Reading a binder surface on a response regulator, one mutant at a time

The surface covered here is mostly one face of a helix, where greasy leucines and a methionine alternate with positively charged lysines. Nearby loops add an acidic residue, a proline, an isoleucine and an asparagine. The protein is a putative response regulator from Flavobacteriia, a member of a family of bacterial signalling proteins. The binder is a 92-residue minibinder made of helices.

Target sequence: MNNNLIKNACVIDDDKLYVSLVQMLITKNKIPVELLIFENGKLAFDYFQSELKKDNPKVPEVILLDLNMPVMDGWEFLEVIEPYMPAMNTKLNVVSSTINPAEVKKVKKLDFVHSFMTKPINKEAILTAFSKE

Starting binder sequence: SPGLSPEEKERILRKAVRKLMPVVRRFLRKAKRARRRFPKEEAKKRIRKAFEEASPQFAEILLEYLPDFGDDPNAIALIRFLKRVYREALAQ

Co-folded model of the target and the binder:
């Protein structure tokens, strides 16, 4: 039994190819994680806001958040989710298709963000992100 | 580790491209049909849906032939190519 891996994760990303790659990496490497998938920040935020009102909220242990999305982008999501993060016990990881030093610096100033990654995420990055450490 | 020669890497890439192209062509046919038959905003919605439907097939082929796609330059280039095809279809 692999006790070092989380059981629930969330991907917030409108890039369907990237999401498909993540799902298939999970399947091919037999990672025992269930994924919640949201195509924009608004859908994700509404879910978390609603779940956190429940007695037994179903919140993910890890989030992989893309910065560029329609409706509510990743920056807007970071802004609205921040007050809720203390109640979630969630490792929020930001992913981006490009390396922009200004964006990296801006993300690293956010205390509640666990890490910053560049897409596409390989097998090692997925295993690291889904580790309980 | 140099598990494969440049020639072997090229041959594997050619196989991956050969498998991807029917899926790309089907997507492009759906995109062209959508642009011809629907107003611009509705056509974009249908093109997005067509790419969503193709994406599992793209991902399956990439992982089958180029399983280290986060570190393999050929896989990265193919992913960028597929995304460019999508963006150009939306822009037309």
């Amino acid at each position: 039994m692999n006790n070092n891996l989380i059981k629930n994760a969330c991907v917030i990303d409108d890039d369907k190819l990237y999401v498909s790659l993540v799902q298939m990496l999970i399947t091919k490497n037999k990672i025992p994680v269930e994924l919640l998938i949201f195509e924009n920040g608004k859908l994700a935020f509404d879910y978390f806001q609603s779940e956190l009102k429940k007695d037994n909220p179903k919140v993910p242990e890890v989030i992989l958040l893309d910065l560029n999305m329609p409706v509510m982008d990743g920056w807007e999501f970071l802004e609205v989710i921040e007050p809720y993060m203390p109640a979630m016990n969630t490792k929020l990881n930001v992913v981006s298709s490009t390396i922009n030093p200004a964006e990296v610096k801006k993300v690293k100033k956010l205390d509640f963000v666990h890490s910053f990654m560049t897409k596409p995420i390989n097998k090692e990055a997925i295993l690291t992100a889904f580790s309980k450490e | 580790s140099p598990g494969l020669s440049p020639e072997e890497k090229e041959r594997i890439l050619r196989k991956a491209v050969r498998k991807l192209m029917p899926v790309v062509r089907r997507f492009l046919r759906k995109a062209k049909r959508a642009r011809r038959r629907f107003p611009k905003e509705e056509a974009k919605k249908r093109i997005r849906k067509a790419f969503e439907e193709a994406s599992p097939q793209f991902a399956e082929i990439l992982l089958e032939y180029l399983p280290d796609f986060g570190d393999d330059p050929n896989a990265i280039a193919l992913i960028r190519f597929l995304k460019r095809v999508y963006r150009e279809a939306l822009a037309q």

In the starting model, the binder's helix 2 does most of the covering. Its F51 and F58 rest on target L17, E52 and S55 lie against target K16, A59 sits among target S20, L21 and M24, and L62 and L63 cover target L21, M24 and L25. In the loop after it, F69 meets target L21, L25, P120 and I121, while D71 hydrogen-bonds to target N122. From helix 3, I79 and L82 reach target L17, and K83 forms a salt bridge with target D15.

Every structure and every verdict below is computed; nobody has measured how tightly any of these proteins bind. Each mutant is compared with the current lead, and replaces it only if it comes out ahead.

Q: The first mutant is F69V/D71N, with both replacements in the loop after helix 2. How does it compare with the starting design?

A: It is predicted to improve binding, and both replacements are carried forward. Yet the contacts look thinner: V69 keeps target I121 but loses L21, L25 and P120, and N71 only grazes N122 where D71 had a hydrogen bond. Binder L63 does gain target L21. These contacts don't explain the gain, and the two replacements can't be separated.

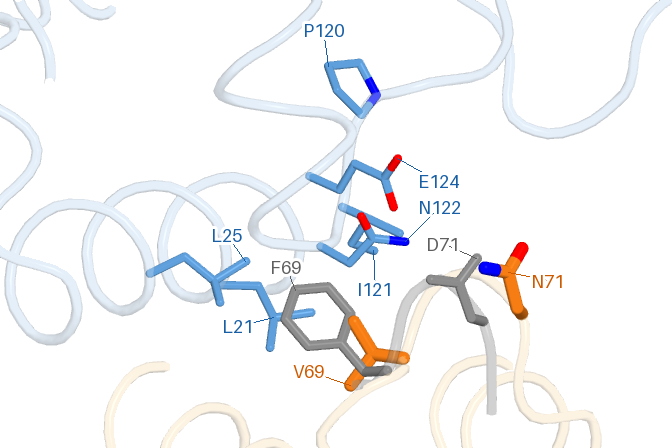
F69V and D71N near target L21, L25, P120, I121, N122 and E124, with the old side chains in gray, the new ones in orange and the target's residues in blue. These views use one predicted model apiece and draw its polar contacts as dashes; the text counts only contacts that most of the models share.

Q: Next comes F51W/S55A, one helical turn apart on helix 2. What happens?

A: This mutant comes out ahead in the prediction and becomes the current lead. F51 had only light contact with target K16 and L17, whereas W51 lies firmly against K16; A55 stays on K16 as S55 did. A likely reason is that tryptophan's large aromatic face suits a positively charged lysine, though S55A may contribute too.

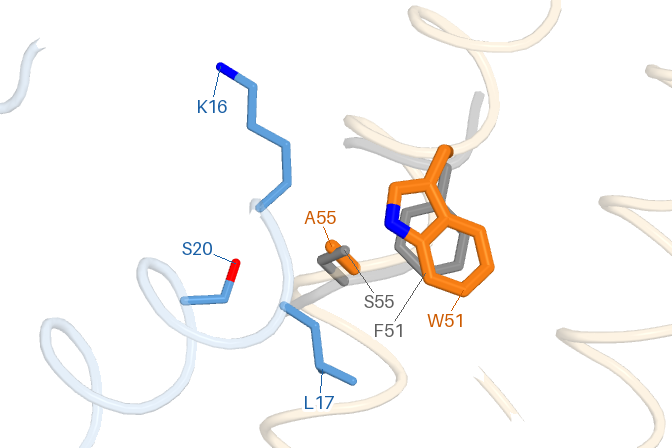
F51W and S55A beside target K16, L17 and S20.

Q: E52S/F58N makes two helix 2 side chains smaller, and one of them loses its negative charge. Does the prediction move?

A: Hardly: the mutant is about level with the current lead, which stays. S52 has a weaker hold on target K16 than E52 had, and N58 touches L17 as lightly as F58 did. A55 picks up L17 and I79 picks up L21, which may offset the loss.

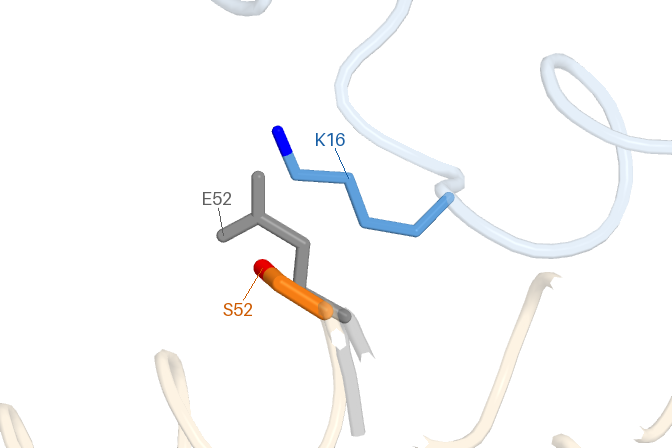
E52S beside target K16.

Q: In G70W/L82V, a loop glycine becomes tryptophan and a helix 3 leucine becomes valine. Better or worse?

A: The mutant comes out behind in the prediction. W70 gains contact with target T118 and I121, but V82 merely brushes L17, which L82 had covered. One inference is that the shorter valine gives up useful greasy contact, although the bulky W70 could equally be at fault.

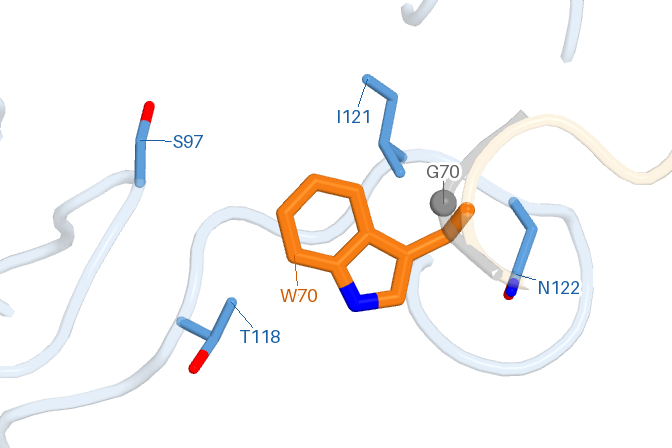
G70W near target S97, T118, I121 and N122.

Q: E52Q/A59V removes a charge on helix 2 and adds a little bulk at its centre. What does that do?

A: It is predicted to impair binding badly. Q52 still lies on target K16, and V59 keeps S20, L21 and M24 while adding L17, so the local contacts look no poorer. V69, however, loses I121. Perhaps the extra size at 59 disturbs the fit, but the pairing leaves that unproven.

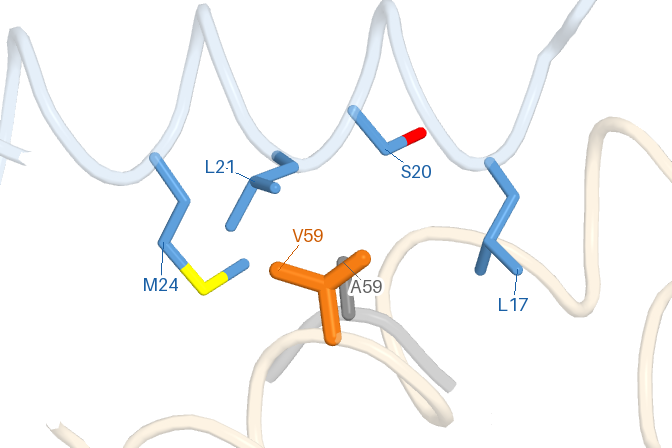
A59V among target L17, S20, L21 and M24.

Q: A55E/F58D puts two negative charges on helix 2, near target K16 and L17. Does the nearby lysine reward them?

A: No, the mutant falls far behind in the prediction. The model no longer settles on a trustworthy arrangement, so there are no new contacts to interpret. Attraction to K16 is evidently not enough; one inference is that acidic groups sit poorly beside greasy L17.

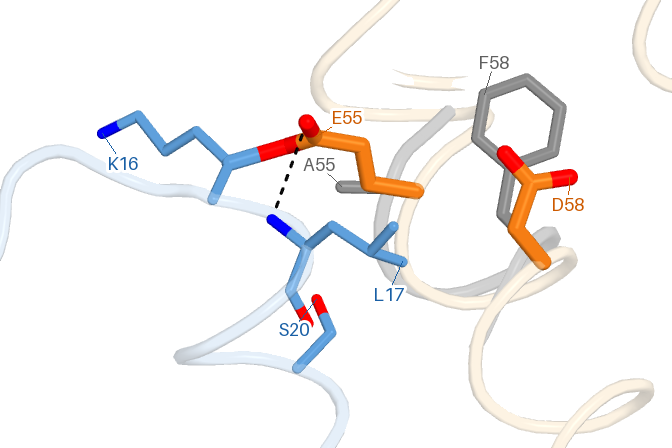
A55E and F58D near target K16, L17 and S20.

Q: G3N/K32R changes a residue in the leading loop and another on helix 1, neither in steady contact with the target. Does it matter?

A: The prediction is essentially unchanged, and the current lead stays. N3 and R32 make no steady contact with the target either, which fits the flat result.

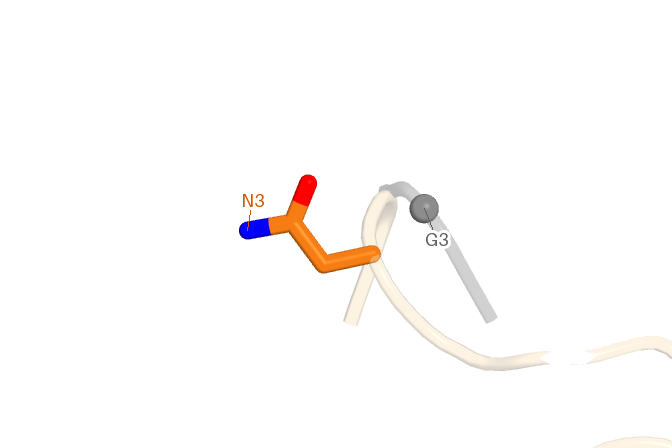
G3N, with no target residue close enough to be drawn.

Q: A55L/E60R enlarges one helix 2 side chain and reverses the charge of another. Where does it land?

A: Far behind the current lead, in the prediction. L55 keeps target K16 and adds L17, E52 gains a salt bridge with K16, and D68 gains a hydrogen bond to N122. Against that, R60 only skims M24, which E60 had covered. A positive side chain may be unwelcome on a lysine-rich surface, but L55 could also be to blame.

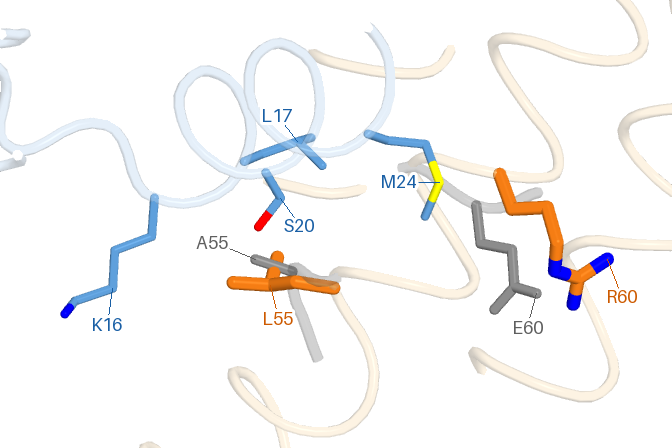
A55L and E60R near target K16, L17, S20 and M24.

Q: E60R/L63A has the same charge reversal, now with a leucine cut back to alanine. And this time?

A: Again, binding is predicted to be strongly impaired. L63 covered target L21, M24 and L25; A63 keeps only M24, and R60 again barely meets M24. A59, V69 and I79 each lose a contact as well. Lost greasy surface at 63 is a reasonable suspect, alongside the unfavourable charge at 60.

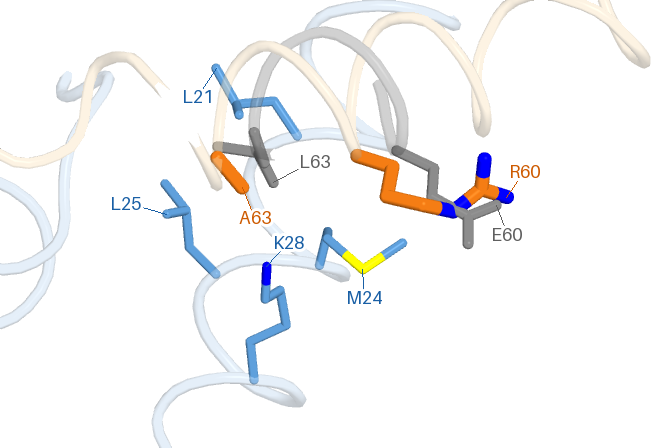
E60R and L63A near target L21, M24, L25 and K28.

Q: G70Y/K83A places an aromatic ring in the loop and removes a lysine from helix 3. What is the verdict?

A: The mutant comes out far behind in the prediction. Y70 finds target K123 and W51 gains a hydrogen bond to D15, but A83 can't form the salt bridge that K83 made with D15, and I79 lets go of L17. Losing that charge pair is a plausible cause, with Y70 not ruled out.

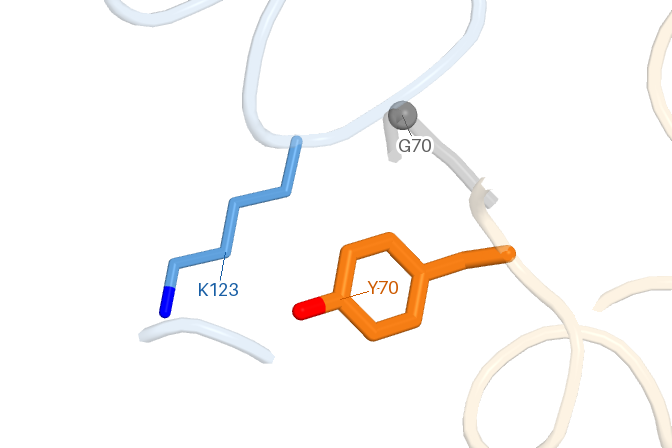
G70Y beside target K123, with the old binder laid onto the new pose.

Q: A55F/V69S puts a large ring on helix 2 and a small polar group in the loop. Does the trade work?

A: It is predicted to impair binding severely, and no dependable arrangement emerges. Before, A55 lay on target K16 and V69 on L21 and I121. Serine is a poor match for those greasy neighbours, and phenylalanine is much larger than alanine; either could be responsible.

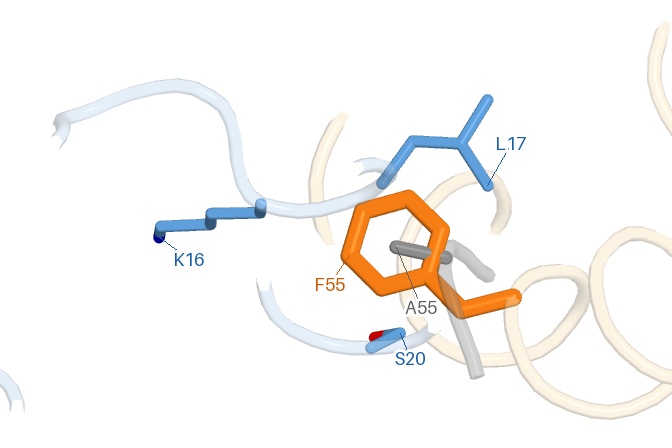
A55F near target K16, L17 and S20.

Q: S5D/A59M pairs a loop replacement away from the target with a long side chain at the centre of helix 2. Ahead or behind?

A: Behind, though less drastically than the previous mutant. M59 touches everything A59 did and adds target L17, while L63 loses L25, V69 loses I121 and I79 loses L17. Since residue 5 has no steady target contact before or after, the bulk at 59 is the likelier cause.

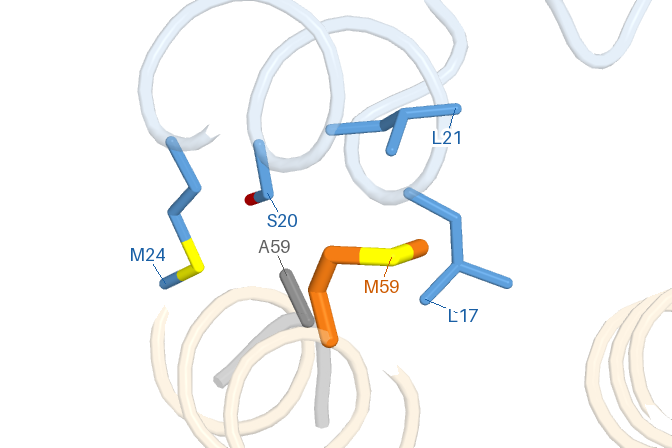
A59M among target L17, S20, L21 and M24.

Q: F58Y/L63N adds a hydroxyl to one helix 2 side chain and makes another polar. How does it fare?

A: Far worse than the current lead, by the prediction. Y58 touches target L17 as lightly as F58 did. The larger change is at 63, where L63 covered L21, M24 and L25, and N63 only grazes M24 and K28. Polar asparagine is probably a poor substitute there.

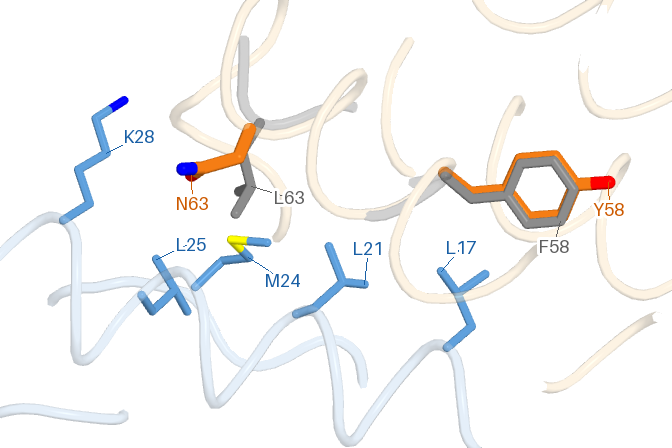
F58Y and L63N near target L17, L21, M24, L25 and K28.

Q: P22K/A59T combines a helix 1 replacement away from the target with a small polar side chain at 59. Does a new hydrogen bond help?

A: Not enough: the mutant comes out behind in the prediction. T59 keeps target S20, L21 and M24 and adds a hydrogen bond to S20, but V69 swaps I121 for P120 and I79 loses L17. Here too, added size at 59 may upset the fit around it.

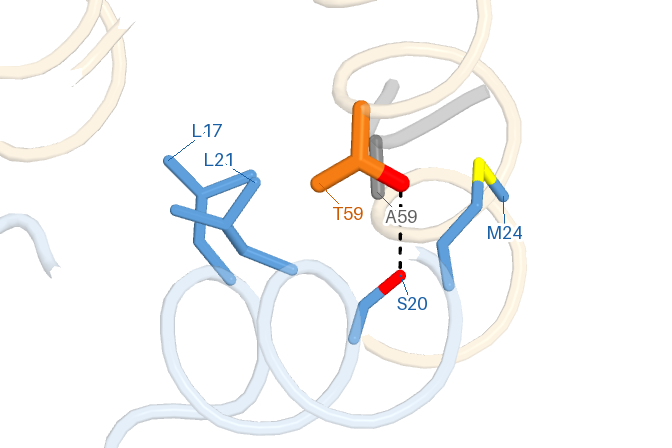
A59T among target L17, S20, L21 and M24.

Q: E64D/D68E swaps one acid for another at the end of helix 2 and in the loop. Is there any shift?

A: No meaningful one, so the current lead stays. D64 gains a salt bridge with target K28, which E64 only brushed, and N71 gains a hydrogen bond to N122. E68 touches N122 as slightly as D68 did. Charge is preserved at both positions, which may be why so little changes.

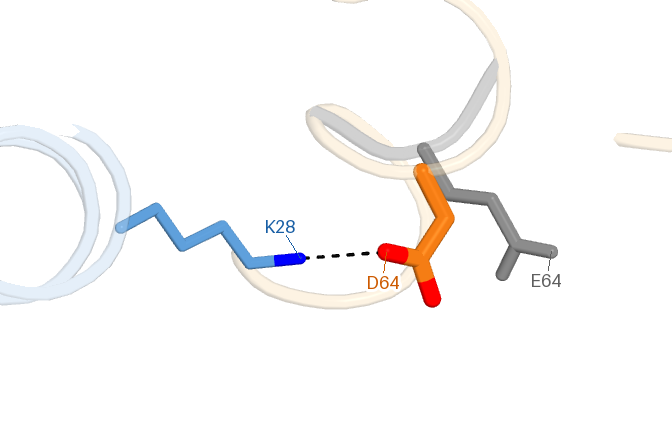
E64D beside target K28.

Q: L62H/V69F makes a helix 2 leucine polar and returns residue 69 to the phenylalanine of the starting design. What follows?

A: The mutant is predicted to impair binding heavily. H62 has only slight contact with target L21 and I121, and F69 has no steady contact at all, where V69 met L21 and I121. Polar histidine may suit this greasy patch badly, but the pairing hides each share.

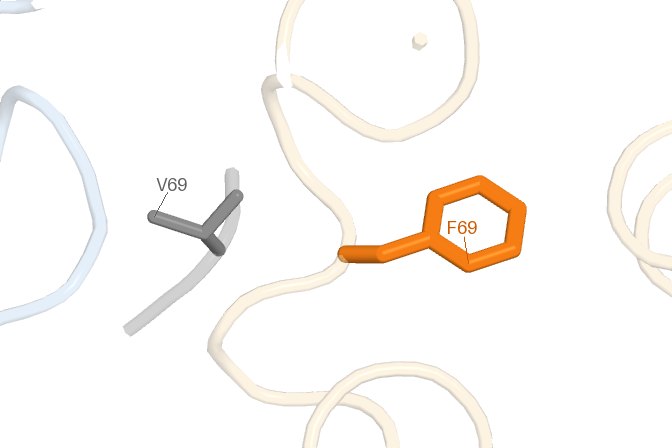
V69F, with the old binder laid onto the new pose and no target residue close enough to be drawn.

The best design overall is therefore the starting one with F51W, S55A, F69V and D71N, and it is predicted to bind far better than the start.

Final binder sequence: SPGLSPEEKERILRKAVRKLMPVVRRFLRKAKRARRRFPKEEAKKRIRKAWEEAAPQFAEILLEYLPDVGNDPNAIALIRFLKRVYREALAQ

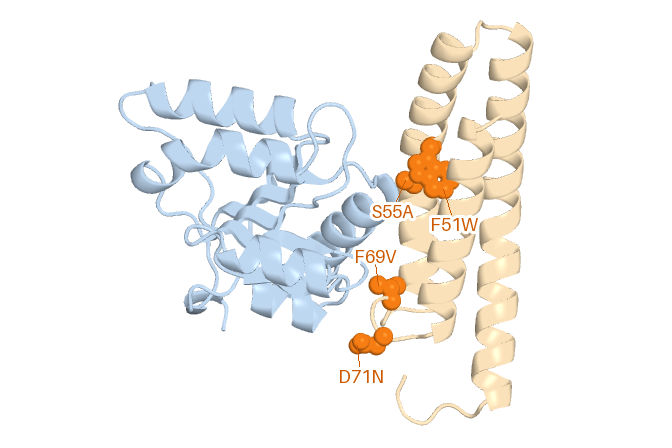
The whole final complex, with the target in pale blue, the binder in pale orange and the side chains that differ from the start as orange spheres.

What does this target want from a binder? The predictions favor a helix laid along the target's own, with an aromatic side chain, W51, on K16, and small alanines at 55 and 59. Every larger side chain tried at those two positions falls behind, even when it gains contacts, though always with a partner replacement. They favor a full-sized leucine at 63, over L21, M24 and L25, since both alanine and asparagine accompany heavy losses.

Valine suits 69, near L21 and I121, in the current context; serine and phenylalanine both appear in mutants that fail. Leucines at 62 and 82, glycine at 70, and K83 facing D15 also look worth keeping, on less certain evidence. At 60, avoid arginine near the lysine-rich helix. Position 52 seems more forgiving, since serine there costs nothing noticeable alongside F58N. Above all, more contacts don't guarantee a better prediction: fit across the whole surface seems to matter more than any single added touch.